An arginine on one of the target's helices lies within reach of several binder side chains, at a site that runs from an extended N-terminal tail to a leucine-rich helical surface. The target is the Antitoxin Xre/MbcA/ParS-like toxin-binding domain-containing protein of Kordiimonas lacus, possibly a single domain of it, and the binder is a 68-residue, four-helix minibinder. All structures and outcomes here are computed, and none is an experimental measurement.

Target sequence: MIEVPDMTPASNTRAATLILRLFSLWNLSNEIAYKLLGHSSKSTLQSWEKNSGELSISQSDLIRIGALLDIHAQLRTLFGSPENVYHWIHRDNSEFSGHSPLSVMMSGEDGIGQVRQYLSWSPKLGQFQG

Starting binder: MSKEEKRFEKAAKKALKKLEKKGELDEEDEALKKRVEFMIENRDKLSLDDAASIIMIYADDEIEEQLQ

In silico complex, binder last:
Amino acid sequence: MIEVPDMTPASNTRAATLILRLFSLWNLSNEIAYKLLGHSSKSTLQSWEKNSGELSISQSDLIRIGALLDIHAQLRTLFGSPENVYHWIHRDNSEFSGHSPLSVMMSGEDGIGQVRQYLSWSPKLGQFQG
Amino acid sequence: MSKEEKRFEKAAKKALKKLEKKGELDEEDEALKKRVEFMIENRDKLSLDDAASIIMIYADDEIEEQLQ
Repeated sequence: MIEVPDMTPASNTRAATLILRLFSLWNLSNEIAYKLLGHSSKSTLQSWEKNSGELSISQSDLIRIGALLDIHAQLRTLFGSPENVYHWIHRDNSEFSGHSPLSVMMSGEDGIGQVRQYLSWSPKLGQFQG
Repeated sequence: MSKEEKRFEKAAKKALKKLEKKGELDEEDEALKKRVEFMIENRDKLSLDDAASIIMIYADDEIEEQLQ
């Protein structure tokens, strides 16, 4: 990945705020949240929550934040209710061999990408089964 | 044009139009502009899905409302 120009501290605060809000709506534990971002401990997310100085968000963080926000946007497109938007990742899914989308996102080198790709190719879930 | 390319171009266009509409750009706006212009110039070297998603973090005003 080539090096991209840095954003400002205020722009980094926006990215952190959005992803922390999404993690809260998805009802994720701190452990799951930092692992989805590829962090080795909760210390980075804790620093974002405190927002007590200039935030530094790596390009790797931005890629994952952007991918997770894209999944949310796709779910908003596919589902009409907040309940479905925020519970889908927790439900066991036959399209993922009986695993939840969250478990897929937590696994492998590109689990988030697999879920993102699935959502991008799926017609509205359930609307074509009638 | 691929679905990935369409998504990237839509995101980039949205970001640049938002900035153009604003007129006077502050430091945050200039940083976003530089980043988007860099991504456009280097599109052959990027994951366009990732680039689009990064752009939308900053360009999509509806995200905050949707996360209410």

The first round makes two replacements, D49->Y/L67->I. Binder D49, in helix 3, grazes target R116, while L67, just past helix 4, rests on target L18, L22, L25 and H72. The modelled interface deteriorates, and the starting design remains the running best. Y49 packs against R116, but I67 touches only R21 and H72. Losing the leucine patch is a plausible cost, though either replacement could be responsible.

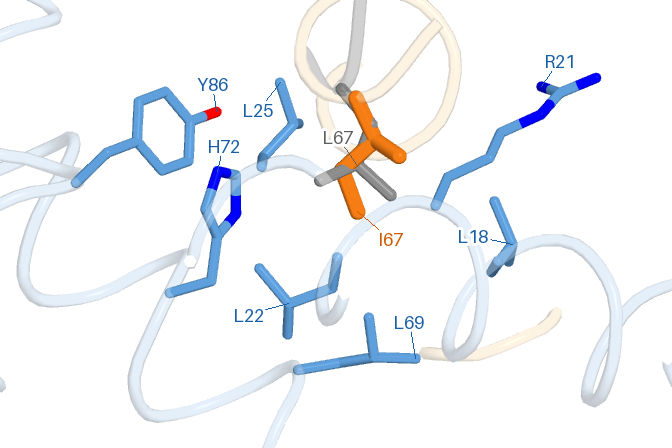
L67->I near target L18, L22, L25 and H72, with the old side chain gray, the new one orange and target residues blue. These views use one predicted model apiece and draw its polar contacts as dashes; the text follows the consensus of the predictions, so the two can differ.

I57->V shortens a helix 3 side chain lying against target A15, I65 and G66. The modelled interface deteriorates. Valine keeps A15 and the backbone hydrogen bond to R14 but loses I65 and G66, and the binder shifts. It is probably too short to span this surface.

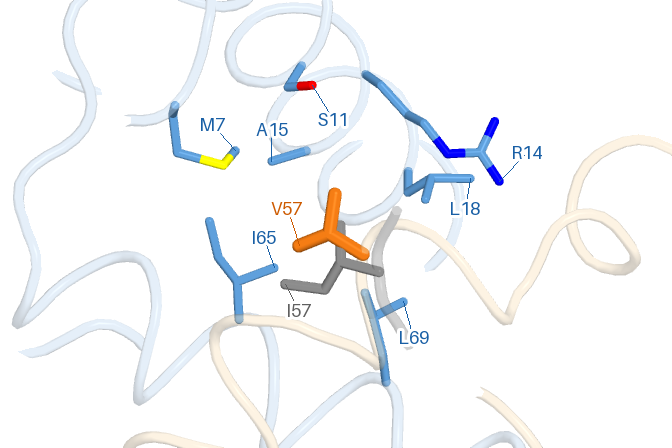
I57->V with target R14, A15 and I65.

D49->A, on its own, trims the aspartate at the edge of target R116. Here the modelled interface improves, giving a new running best. The backbone of A49 hydrogen-bonds to R116, and binder E28 gains a bond to target S11. Alanine favors helices and may let the backbone settle nearer the arginine.

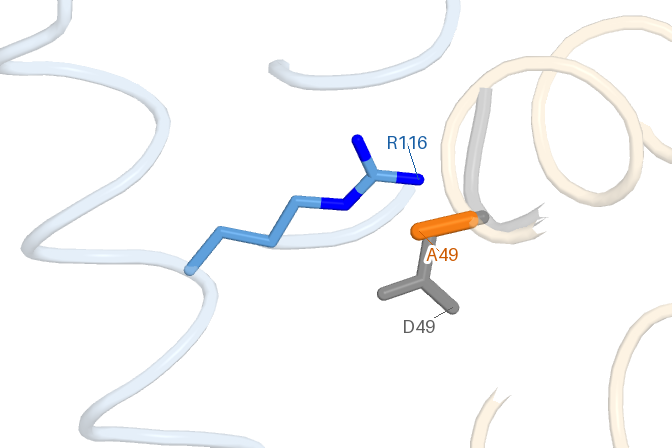
D49->A beside target R116.

Q66->M alters a helix 4 residue whose backbone now hydrogen-bonds to target R76 and Y86. The result is a deterioration of the modelled interface. Methionine packs against A73 and R76, and its backbone bonds to H72 and Y86. A neutral polar side chain may suit this partly charged edge better.

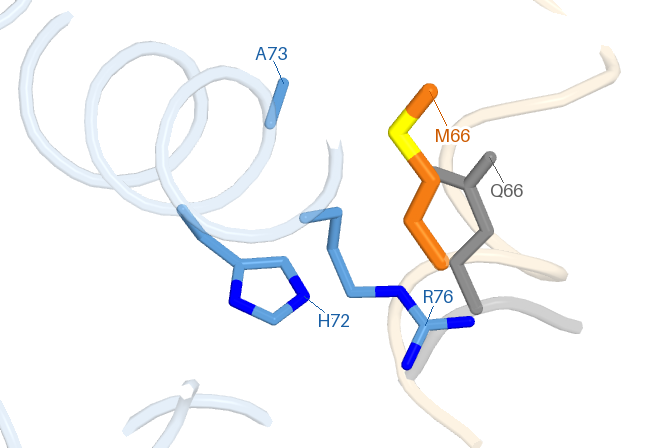
Q66->M with target H72, A73 and R76.

I57->M puts a longer, flexible chain where isoleucine touches target A15 and G66. The modelled interface deteriorates, although methionine reaches L62, I65 and L69 in exchange for G66. Together with the valine result, this suggests that shape matters more here than reach.

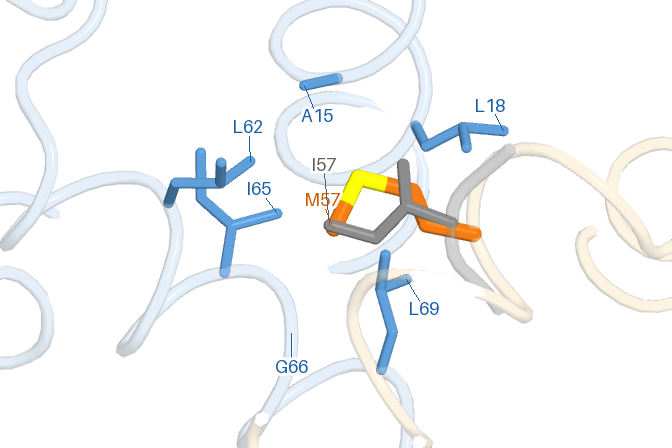
I57->M among target A15, L62, I65 and L69.

D50->E/S53->K changes two helix 3 residues that hold target R116, D50 by a salt bridge and S53 by a hydrogen bond. They also touch target I63 and G66, respectively. The modelled interface deteriorates sharply, and no reliable binding pose emerges. Lysine could crowd and repel the arginine, and glutamate could overshoot it, but their effects cannot be separated.

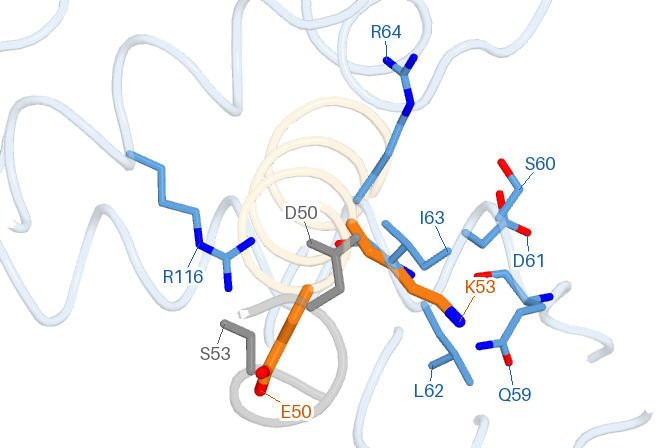
D50->E/S53->K overlaid on the earlier pose, near target I63 and R116.

Q66->E gives a negative charge to the residue whose backbone bonds to target R76 and Y86. A large deterioration of the modelled interface follows. Glutamate packs against H72 and R76 but forms no salt bridge, and both backbone bonds disappear. Its charge may be poorly compensated there.

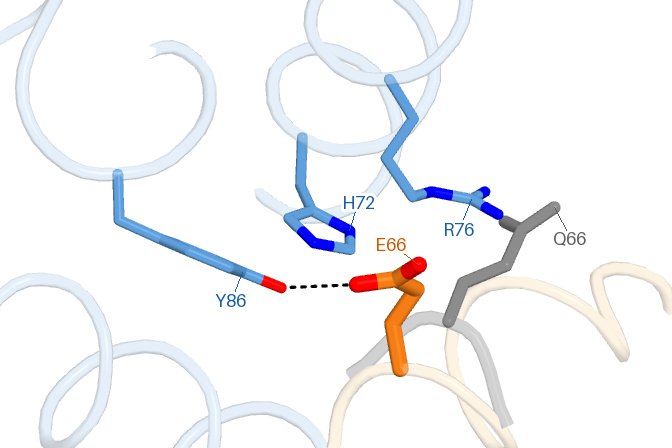
Q66->E with target H72, R76 and Y86.

N42->T replaces a helix 2 residue that only brushes target I2. The modelled interface deteriorates greatly, leaving no dependable pose. So light a contact does not explain the loss, though a beta-branched threonine might disturb the helix.

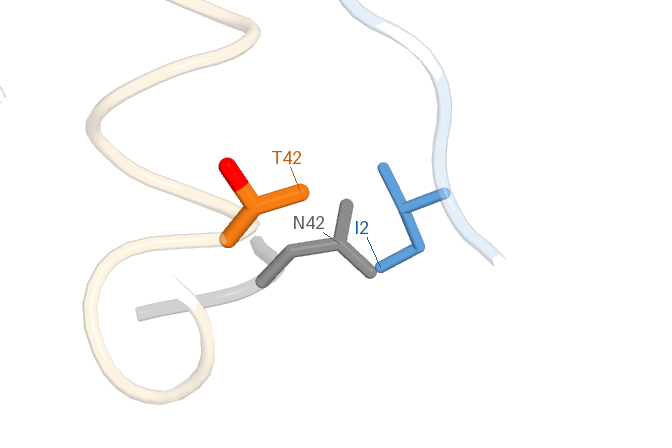
N42->T beside target I2.

At the end of helix 2, K45->A removes a long side chain resting on target I2. Again the modelled interface deteriorates markedly. Alanine hardly reaches I2, and binder L46 loses it too. The lysine's hydrocarbon stem probably helps hold the target's tail.

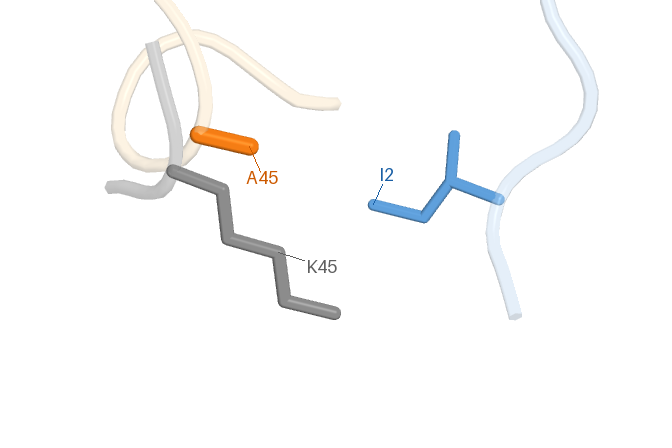
K45->A beside target I2.

E27->A removes a helix 2 charge that skims target T8. The modelled interface is essentially unchanged, and the replacement is not carried forward. Alanine is just as loosely in touch with T8, suggesting a peripheral position.

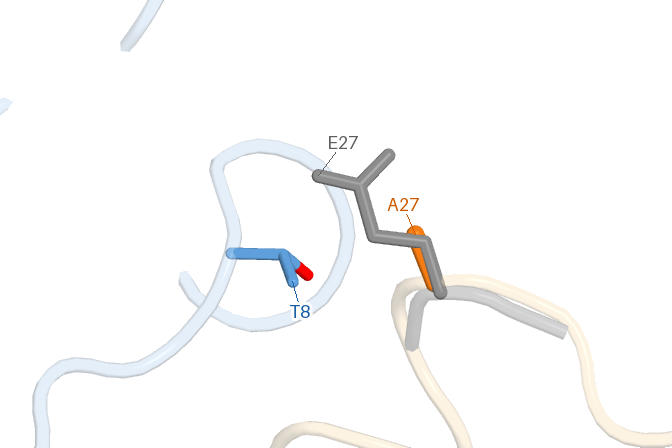
E27->A near target T8.

K34->R/Y58->F pairs a helix 2 lysine, which lies on target P5, with a helix 3 tyrosine, which lies on target M7 and S11. The modelled interface improves, and both join the running best. R34 forms a salt bridge with target D6, while F58 keeps the tyrosine's contacts and adds L62. Charge pairing on the tail and a less polar ring near hydrophobic residues could each help, but neither is tested alone.

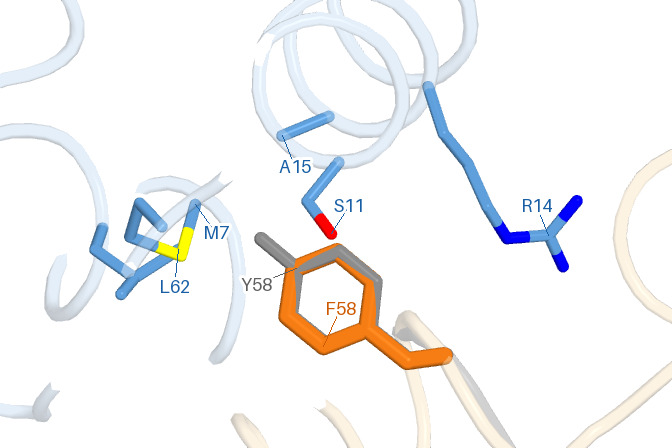
Y58->F with target M7, S11 and L62.

E28->D shortens a helix 2 acid that hydrogen-bonds to target T8 and S11 and packs against T8 and A10. This brings an improvement in the modelled interface and becomes the running best. Aspartate keeps only the bond to T8, so the contacts do not readily explain the gain. A shorter chain may give up less freedom in making that bond.

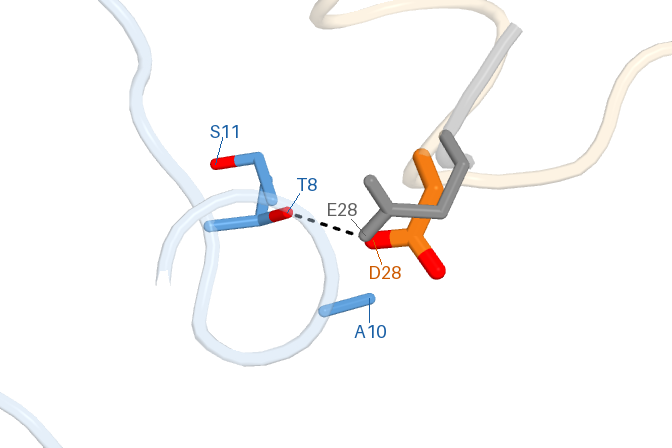
E28->D with target T8, A10 and S11.

D50->V puts a hydrophobic residue in place of the acid that pairs with target R116 and touches target I63. The modelled interface deteriorates severely. Valine packs against G66 and A67 instead, and the salt bridge is gone, as is the one from binder R34 to target D6. The arginine appears to need its acidic partner.

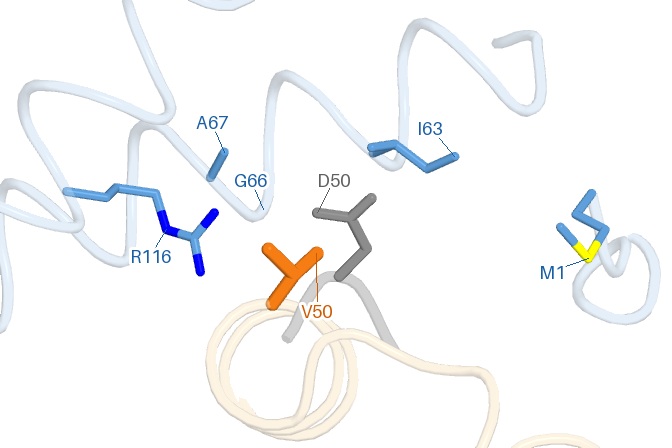
D50->V with target I63, G66, A67 and R116.

L46->A/Q68->F changes a loop leucine touching target M1 and I2, and the terminal glutamine, whose backbone bonds to target Y86. The modelled interface deteriorates by a wide margin. A46 has no lasting contact, while F68 lies on L18, R21, L22, L25 and H72, the patch that binder L67 covers in the running best. A looser tail or competition for that patch could be the cause.

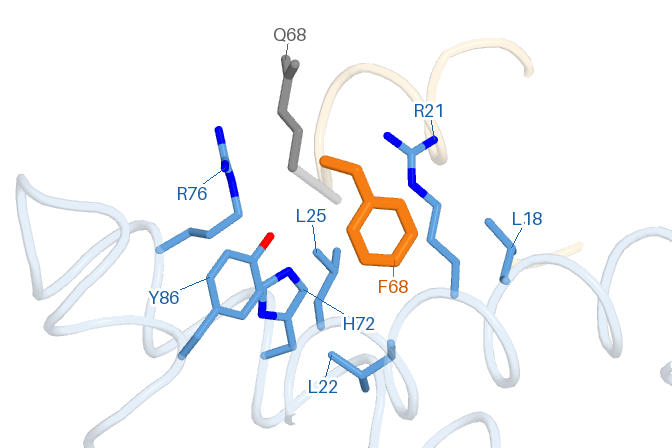
Q68->F among target L18, R21, L22, L25 and H72.

I54->L moves the branch point of a helix 3 side chain packed against target L62 and I63. With it, the modelled interface deteriorates. Leucine keeps both contacts and adds Q59, but binder R34 loses target D6. The altered shape may nudge the binder against the tail.

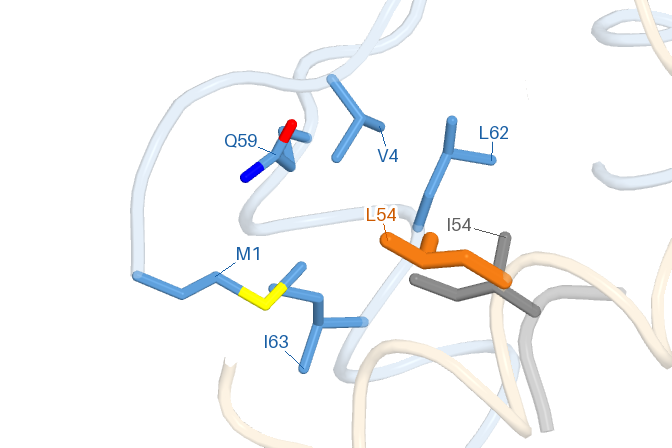
I54->L with target Q59, L62 and I63.

A31->L/L67->N enlarges a helix 2 residue grazing target D6 and T8, and makes polar the leucine on target L18, R21, L22, L25 and H72. The modelled interface deteriorates drastically, with no trustworthy pose. Asparagine is a poor chemical match for a leucine patch, though L31 might also crowd the tail.

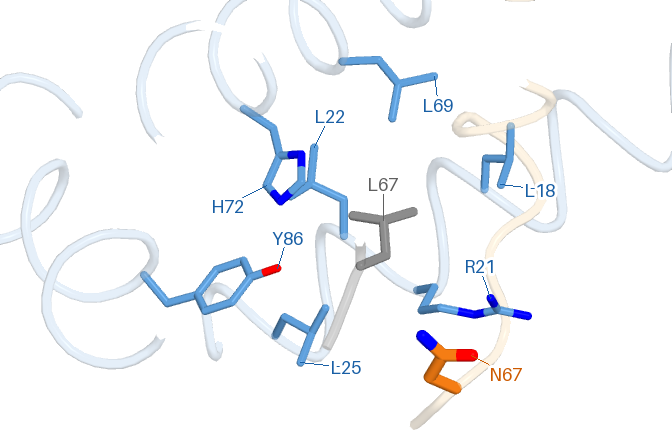
L67->N overlaid on the earlier pose, near target L18, L22, L25 and H72.

F38->T takes away a helix 2 ring lying on target I2 and P5. The modelled interface deteriorates. Threonine touches V4 and P5 but not I2, and binder R34 loses its salt bridge. The broad ring probably supports the tail in a way a small side chain cannot.

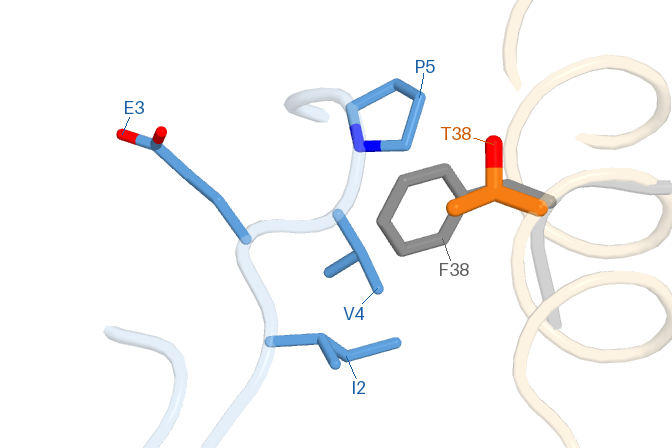
F38->T with target I2, V4 and P5.

L46->W adds bulk to the loop residue touching target M1 and I2. The deterioration of the modelled interface is large. Tryptophan leaves both for V4, and binder R34 and R35 lose contacts with the tail. The ring is likely too big to preserve the tail's arrangement.

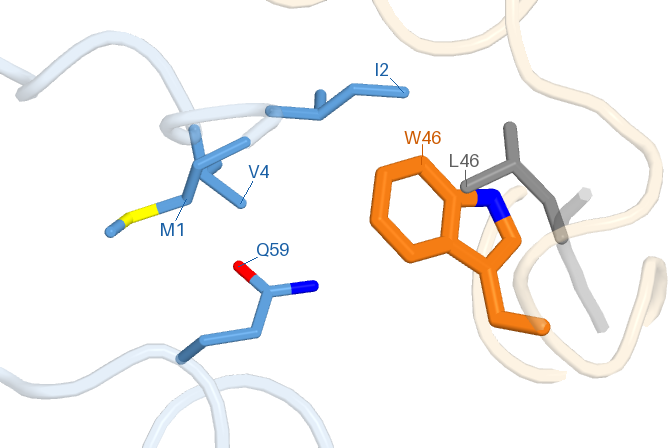
L46->W with target M1, I2 and V4.

The overall best design carries E28->D/K34->R/D49->A/Y58->F. Its modelled interface is confidently predicted and greatly improved over the start.

Final binder: MSKEEKRFEKAAKKALKKLEKKGELDEDDEALKRRVEFMIENRDKLSLADAASIIMIFADDEIEEQLQ

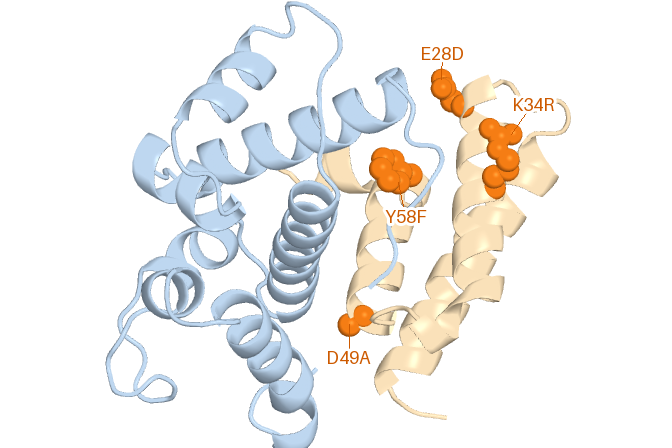
The final complex, with the target pale blue, the binder pale orange and the side chains that differ from the start as orange spheres.

The predictions favor a binder that holds both the target's tail and its helices. Along the tail, they favor an aromatic F38, a long K45 and a medium-sized hydrophobic L46 around target I2, with N42 retained and a short acid at 28 bonding to target T8. Binder R34 opposite target D6 and F58 against target M7 and L62 are favored as a pair.

On the helices, target R116 is best served in the models by an acidic D50, a small polar S53 and an alanine at 49. Binder positions 54 and 57 favor isoleucine over the similar side chains tried, and 66 favors neutral glutamine. Binder L67 covers the target's leucine patch, although its replacements are only tested in pairs. The predictions argue against removing the acid at 50, placing one at 66, shrinking 38 or 45, or enlarging 46. Extra hydrophobic contact does not by itself raise predicted affinity, and it often comes with a disturbed grip on the tail.